# Side-chain changes in a nanobody against a peptidase M15A domain

The binder covers a mainly helical surface of the C-terminal domain of a bacterial peptidase M15A protein. This surface mixes nonpolar side chains with lysines and a glutamate, and is bordered by loops. The binder is a 114-residue nanobody, numbered sequentially rather than by an antibody scheme.

Target sequence: MERLNKINDIDIAPHFKLSEFACPCCKRVMLHPLLLKKLVEFRAIIKKPIYITSGYRCSEYNQKVGGIKSSYHLLGLAADIQVEGVSALDLLEYAEMINFAGIGFYEKKNFLHLDVRPTKLARWRG

Starting nanobody: QVQLQESGGGLVQAGGSLRLSCAASGSLSSDYIAGWYRQAPGKQREFVAISFEEMANYAGSVKGRFTISRDNAKNTVYLQMNSLEPEDTAVYYCNVETENGEYWGQGTQVTVSA

A model of the two together, with the target as the first chain:
């Protein structure tokens, strides 16, 4: 785990390190390049730091946090995000412009789930 | 340090076209992020278009009418604006983000008459 943290402490795109997407349980990471590219565009549009509250989840961690067995976090296709000082409602508009395939809007917790699922588009409220 | 200079704005009738250019006076790396934003009088600046690598994305109000592109040999970013509407009237700003920072042009006025 300590060696994985050092390996993942690398810049992989403007404003993003690989470690930001690592599972907090095992420090392993999976990150699909399309998800990363869309997050780079998203960051550039909002002009504010994006906090990745959840990226890749290993099966154990996904179960612990109540994730479903088919969660796209298990495949490195999803990220939950927040932006300080910006409501999830305002972020939703930008997420639609970037064309994330999956968008989950969590108003009370003030975050978005964003994913690049290969299936039909999905929109939901949490 | 990079300086950006927009050009190509002007007055055009609705339905017309304009091509905006944004010339960079410094060296740009190959992996910069290019964007266009606009600001109408009394309104906040809003996103228009962005380009990163092979991807381009647009605000809903301009999608299908505007196209962002770039010519790396000329260090220039373009915005092709077709089927212009009076609601497109604004000052248009070029934005470039590199590993060294974010840069903005001074803006170019686009006015679309009915």

On the target, K37, K38, V40, E41, A44, I45 and I98 lie in helices, while P14, H15 and K47 lie in loops. Each candidate is built on the best design so far and compared with it. All structures and outcomes here are computed predictions, and none has been tested experimentally.

## I50->D

The CDR2 change I50->D ranks far worse. The binder's I50 rests against target E41, A44 and I45, whereas the aspartate variant cannot be placed with confidence. A negative charge probably suits neither the nonpolar A44 and I45 nor the acidic E41.

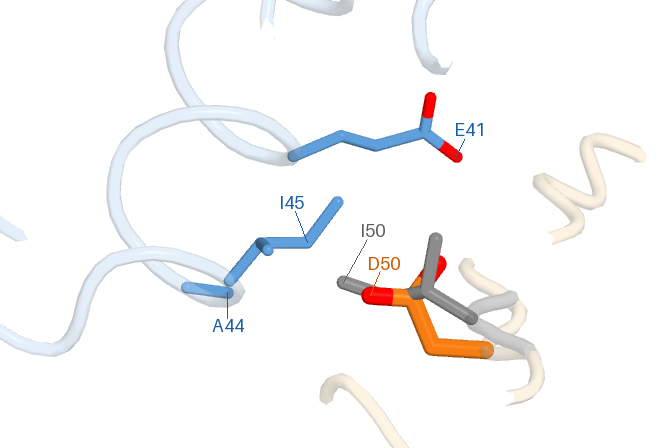
I50->D overlaid on the earlier pose near E41, A44 and I45, with the old side chain gray, the new one orange and target residues blue. Here and below, any dashes link polar atoms that lie close in one sampled model; some don't hold up in repeat predictions, and the text doesn't count them.

## E54->Y

With E54->Y, also in CDR2, the candidate underperforms in silico. The glutamate forms a salt bridge with target K37, but the tyrosine finds no lasting partner, and the binder's M55 loses touch with target K38. The missing charge pair is a likely cause.

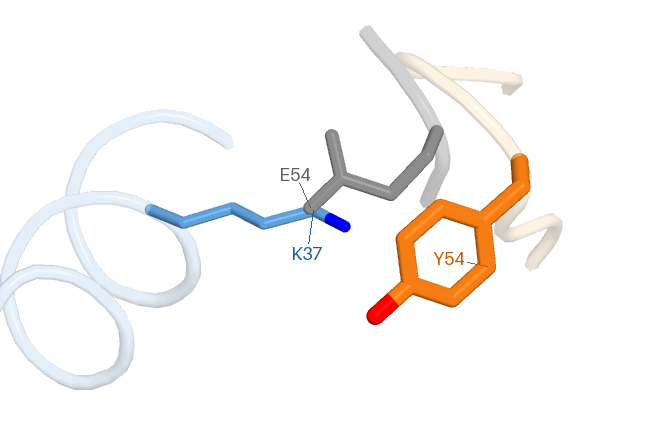
E54->Y beside target K37.

## I50->V, F52->G and N95->Q

Combining I50->V and F52->G in CDR2 with N95->Q in CDR3 gives a much poorer predicted binder, with no reliable pose. The changes shorten the side chain over target A44 and I45, remove the ring against V40 and lengthen the amide that hydrogen-bonds to K47. Any of these could contribute.

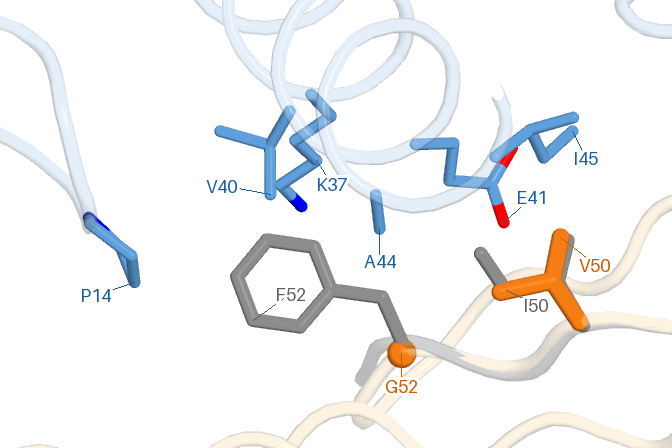
I50->V and F52->G overlaid on the earlier pose near target V40, E41, A44 and I45.

## I50->L and Y58->K

The CDR2 pair I50->L and Y58->K is computed to be strongly unfavorable, and its placement is uncertain. Leucine keeps the size of isoleucine but branches differently, which may spoil the fit against target A44 and I45. Y58 only grazes target M97, yet its replacement by a charged residue could matter too.

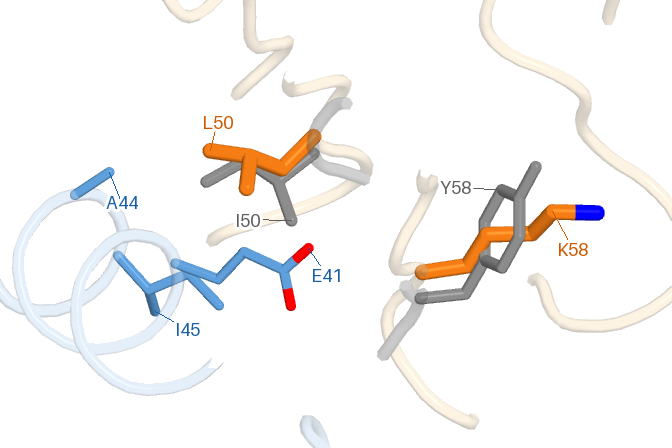
I50->L and Y58->K, with target E41, A44 and I45.

## L28->I

L28->I in CDR1 ranks better and is carried forward. Neither side chain makes persistent contact with the target, although the backbone of the binder's F52 gains a hydrogen bond to target E41. The effect is presumably indirect, perhaps through the shape of the loop.

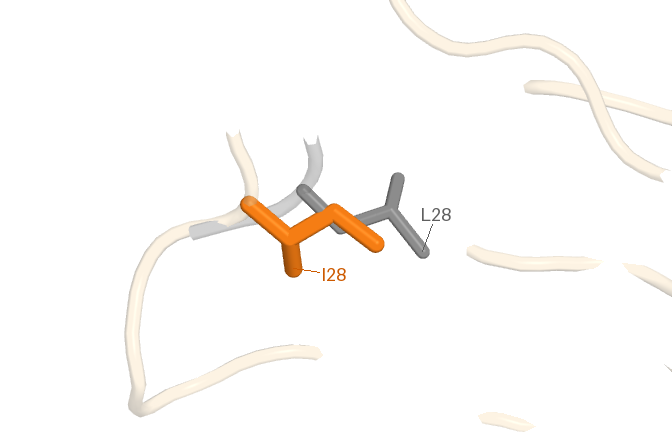
L28->I, with no target residue near enough to be drawn.

## I50->F, F52->Y and N95->I

The candidate carrying I50->F, F52->Y and N95->I underperforms by a wide margin. No dependable pose emerges. Phenylalanine may be too bulky against target E41 and I45, tyrosine adds a hydroxyl to the ring beside K37 and V40, and isoleucine cannot keep the side-chain hydrogen bond to K47. Their effects cannot be separated here.

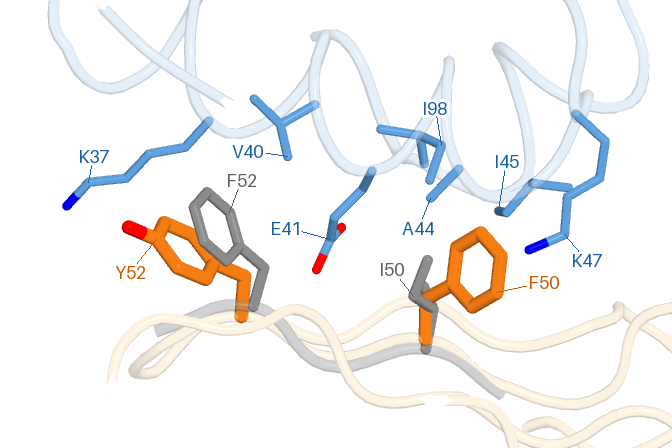
F52->Y and I50->F overlaid on the earlier pose near target K37, V40, E41 and I45.

## Y32->L and F52->Y

Y32->L in CDR1 together with F52->Y outperforms the best design so far in silico, and both changes are kept. Position 32 has no stable contact before or after. Y52 lies against target K37, V40 and E41 as phenylalanine did, though without the backbone hydrogen bond. Elsewhere, the binder's framework Y37 gains a hydrogen bond to target K47, and its I33 leaves A44. These contacts do not reveal which change helps.

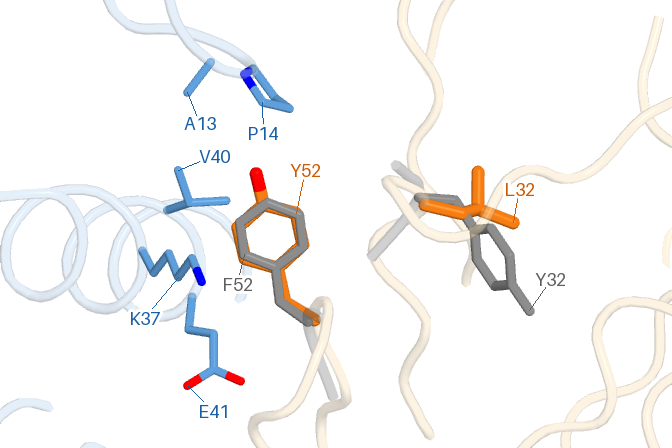
F52->Y and Y32->L near target P14, K37, V40 and E41.

## Y52->F, N57->G and N95->H

Making Y52->F, N57->G and N95->H together produces a far poorer predicted binder whose position is unresolved. Besides removing the hydroxyl at 52, the changes replace asparagines that anchor the binder: N57 in CDR2 hydrogen-bonds to target E41 and touches I98, and N95 hydrogen-bonds to K47. Disturbing these polar contacts plausibly contributes.

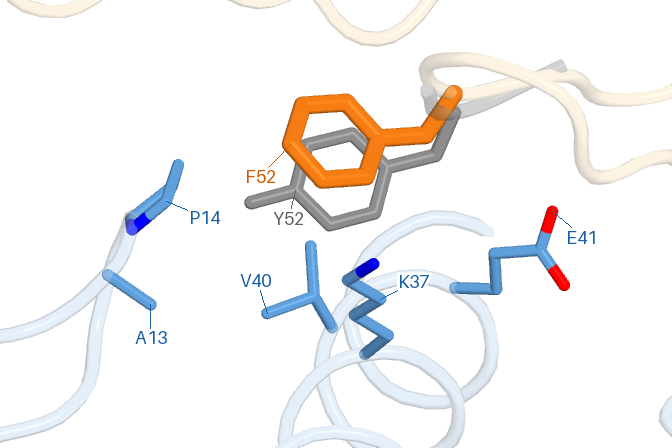
Y52->F overlaid on the earlier pose near target K37, V40 and E41.

## S30->T, D31->I and T98->D

S30->T and D31->I in CDR1, with T98->D in CDR3, are computed to be favorable, and this candidate becomes the best design so far. None of these positions holds a contact with the target in either form. The binder's I33 regains target A44 and Y52 reaches P14, while the Y37 hydrogen bond to K47 disappears. The loops may settle differently, but no single change can be credited.

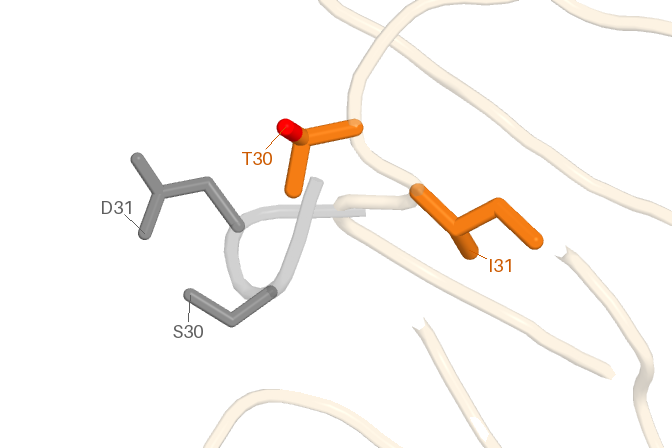
S30->T and D31->I, with the old binder overlaid on the new pose and no target residue within drawing range.

## Y52->W

On its own, Y52->W ranks far worse. Tyrosine fits against target P14, K37 and V40, but the tryptophan variant has no well-defined pose. The larger ring system probably exceeds the room between the loop and the helix.

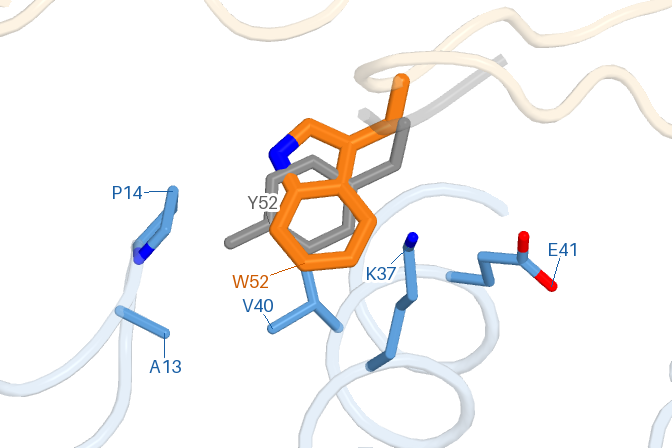
Y52->W near target P14, K37 and V40.

## Y52->F

The single reversion Y52->F gives a poorer predicted binder. Phenylalanine retains the contacts with target P14, K37 and V40 and adds E41, so lost packing does not explain the result. The comparison isolates a preference for the hydroxyl in this design, although no hydrogen bond accounts for it.

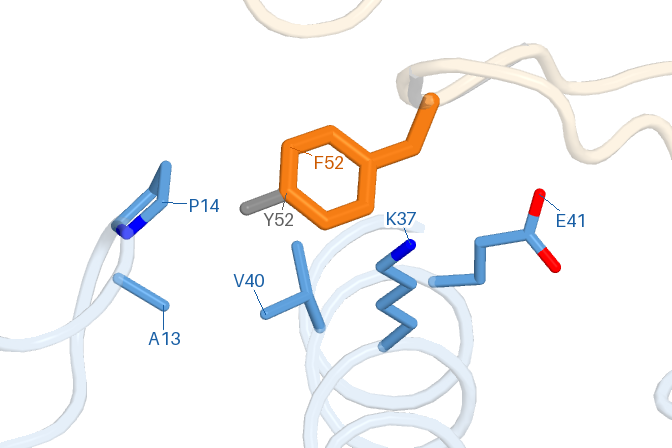
Y52->F near target P14, K37, V40 and E41.

## E54->V and M55->R

The CDR2 changes E54->V and M55->R underperform in silico. Valine gives up the salt bridge to target K37. Arginine forms one with E41, but loses methionine's contact with L34 and brings positive charge close to K38. Even with an added salt bridge between the binder's E97 and target K47, the new pairings apparently fail to compensate.

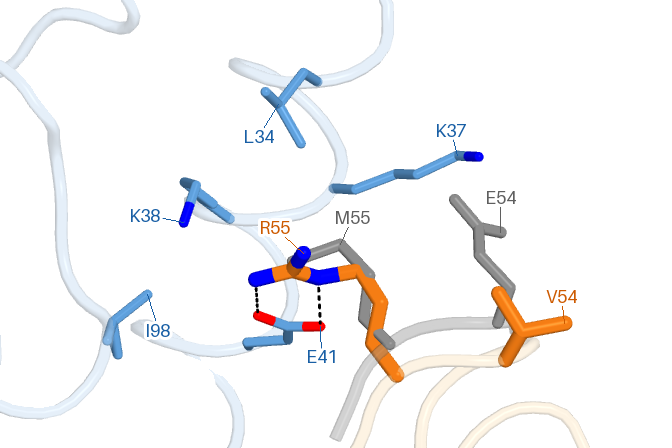
M55->R and E54->V near target L34, K37, K38 and E41.

## I31->D, L32->Y and E99->L

Two CDR1 reversions, I31->D and L32->Y, combined with E99->L in CDR3, rank worse. L32 touches target P14 in the best design so far, and tyrosine loses that contact. D31 only brushes the same loop, whereas L99 newly rests on A13 and P14. The binder's E102 also stops packing against target K47, though other contacts appear. With gains and losses mixed, the cause is unclear.

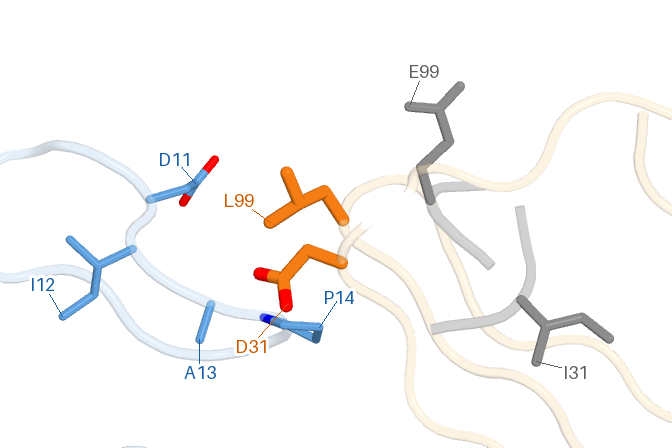
E99->L and I31->D near target I12, A13 and P14.

## T30->D, Y52->F and N57->D

T30->D, Y52->F and N57->D are computed to be highly unfavorable as a set, and the binder is not reliably placed. Position 30 has no regular contact to lose, and Y52->F is already unfavorable alone. Aspartate at 57 replaces a hydrogen-bond donor to target E41 with a like charge, which may deepen the loss.

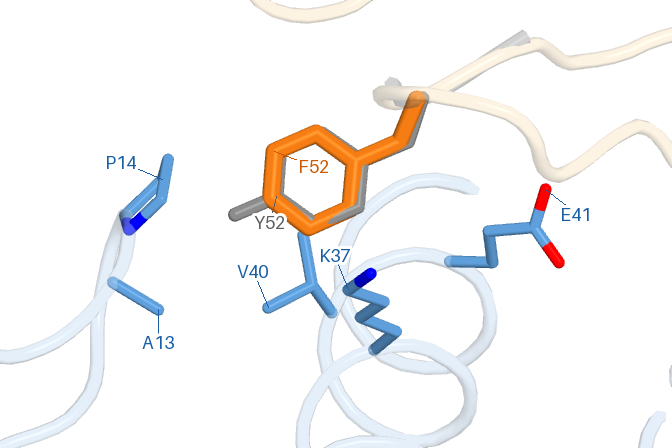
Y52->F overlaid on the earlier pose near target P14, K37 and V40.

## L32->F, N57->M and Y58->N

A much poorer predicted binder results from L32->F, N57->M and Y58->N. F32 still touches target P14, and position 58 stays at the fringe of M97. M57 lies against target M97 and I98 but gives up the hydrogen bond to E41. The binder's Y52 also loses P14, and E54 and M55 no longer pack against K37, suggesting that CDR2 is less well seated.

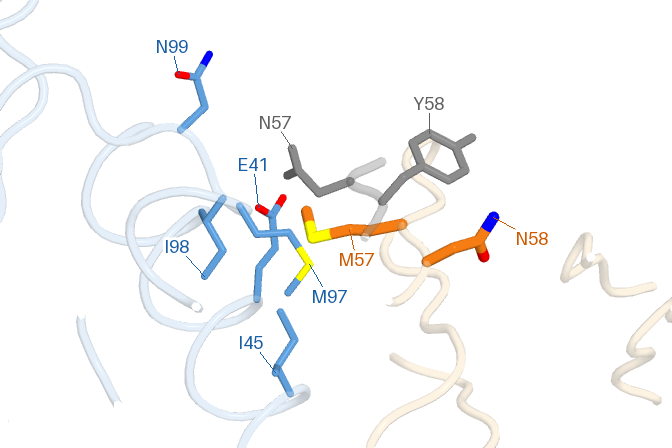
N57->M and Y58->N near target E41, M97 and I98.

## Y52->G and M55->K

The pair Y52->G and M55->K ranks far below the best design so far. Glycine gives up the ring's contacts with target P14, K37 and V40, and only skims E41. Lysine leaves methionine's site on L34, K37, K38 and E41 for glancing contact around I98. The binder's I33 also loses P14 and A44. Lost nonpolar packing and positive charge facing a lysine-rich patch are both plausible causes.

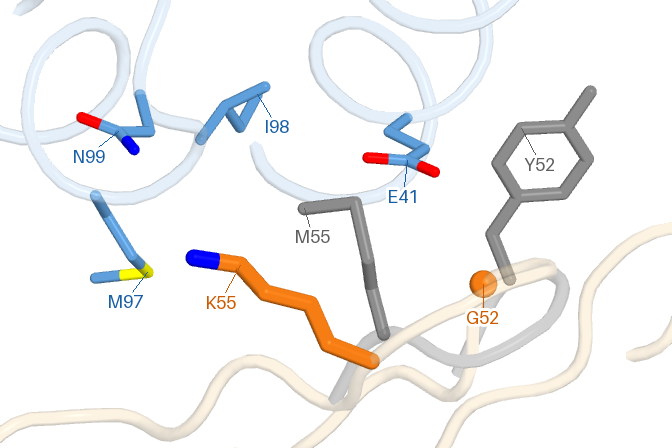
M55->K and Y52->G near target E41, M97, I98 and N99, with the old binder overlaid on the new pose.

## E97->Q

In CDR3, E97->Q underperforms heavily in silico. The glutamate lies against target H15 and hydrogen-bonds to it. With glutamine, the pose shifts and the side chain bonds to target Y72 instead. Since the two residues are nearly equal in size, the carboxylate appears to help hold the binder at its site.

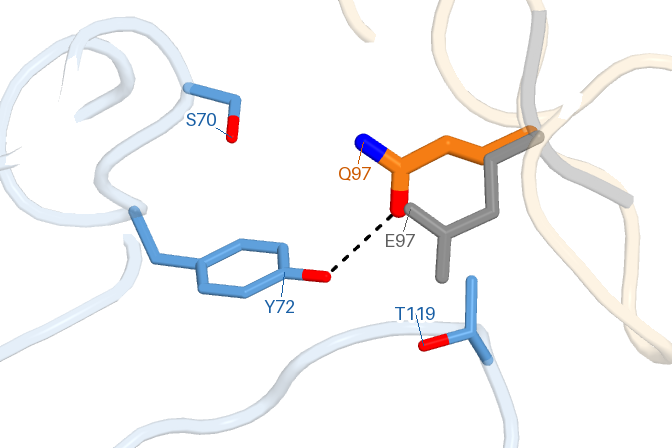
E97->Q near target S70, Y72 and T119, with the old binder overlaid on the new pose.

## Y52->W and A59->Q

Pairing Y52->W with A59->Q in CDR2 ranks far worse and leaves the pose uncertain. A59 has only marginal contact with target M97. Tryptophan alone gives a similar outcome, so crowding near P14, K37 and V40 may suffice as an explanation, and glutamine offers no evident rescue.

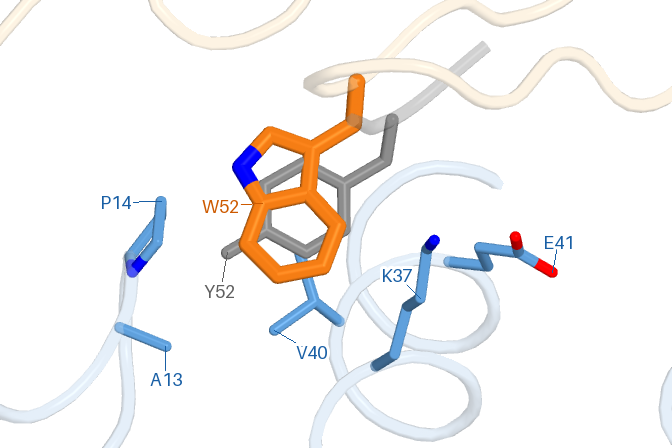
Y52->W near target P14, K37 and V40.

## L32->I, I50->V and E54->T

Together, L32->I, I50->V and E54->T are computed to be markedly unfavorable. I32 makes only slight contact with target P14, V50 keeps E41 and I45 but no longer reaches A44, and T54 loses the salt bridge to K37. Each substitution is modest, but the losses may add up.

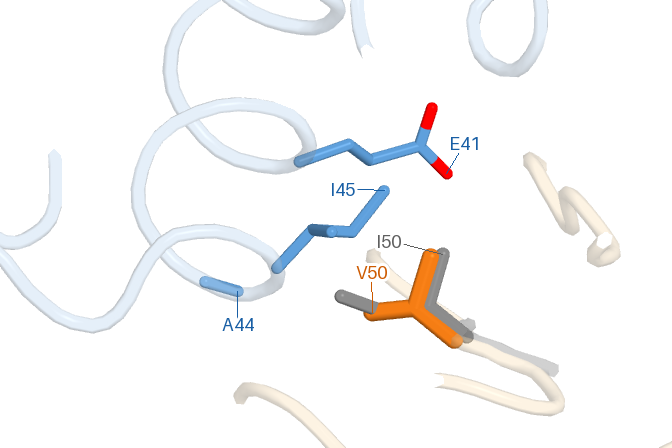
I50->V near target E41, A44 and I45.

## The resulting design

The best design overall carries L28->I, S30->T, D31->I, Y32->L, F52->Y and T98->D. It ranks far better than the starting nanobody, and its interface is predicted with confidence. Of the changed residues, only L32 and Y52 consistently touch the target.

Final sequence: QVQLQESGGGLVQAGGSLRLSCAASGSISTILIAGWYRQAPGKQREFVAISYEEMANYAGSVKGRFTISRDNAKNTVYLQMNSLEPEDTAVYYCNVEDENGEYWGQGTQVTVSA

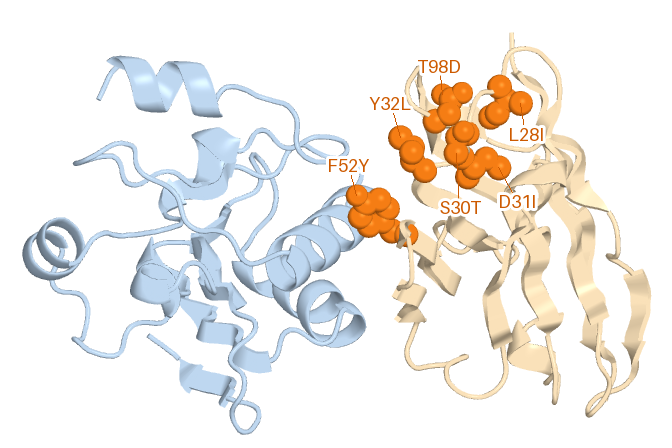
The whole final complex, with the target pale blue, the binder pale orange and side chains that differ from the start as orange spheres.

## What this target wants from a binder

The predictions favor a closely fitted nonpolar center. The binder's I33 and I50 cover target V40, A44 and I45, with L32 against P14 and framework F47 against I45 and M97. Every candidate replacing I50 ranks far worse, although only aspartate is tested alone. At binder position 52, tyrosine is preferred to phenylalanine and strongly preferred to tryptophan.

Around this center, the predictions favor complementary polar groups. Binder E53 and E54 pair with target K37, while uncharged M55 lies along L34, K37 and K38. Binder N57 hydrogen-bonds to target E41, and binder E97 to H15. Target K47 is held by the binder's N95 and E102, with Y37 and W104 alongside. Support for M55, N57 and N95 comes only from combined changes, and I33, Y37, F47, E53, E102 and W104 are never varied.

The predictions argue against acid at binder position 50, tryptophan at 52 and loss of the carboxylate at 54 or 97. More tentatively, they disfavor glycine at 52, positive charge at 55 and loss of the amide at 57 or 95. Further gains may be easiest to find in CDR1 and other loop positions bordering the interface, with the central contacts left intact.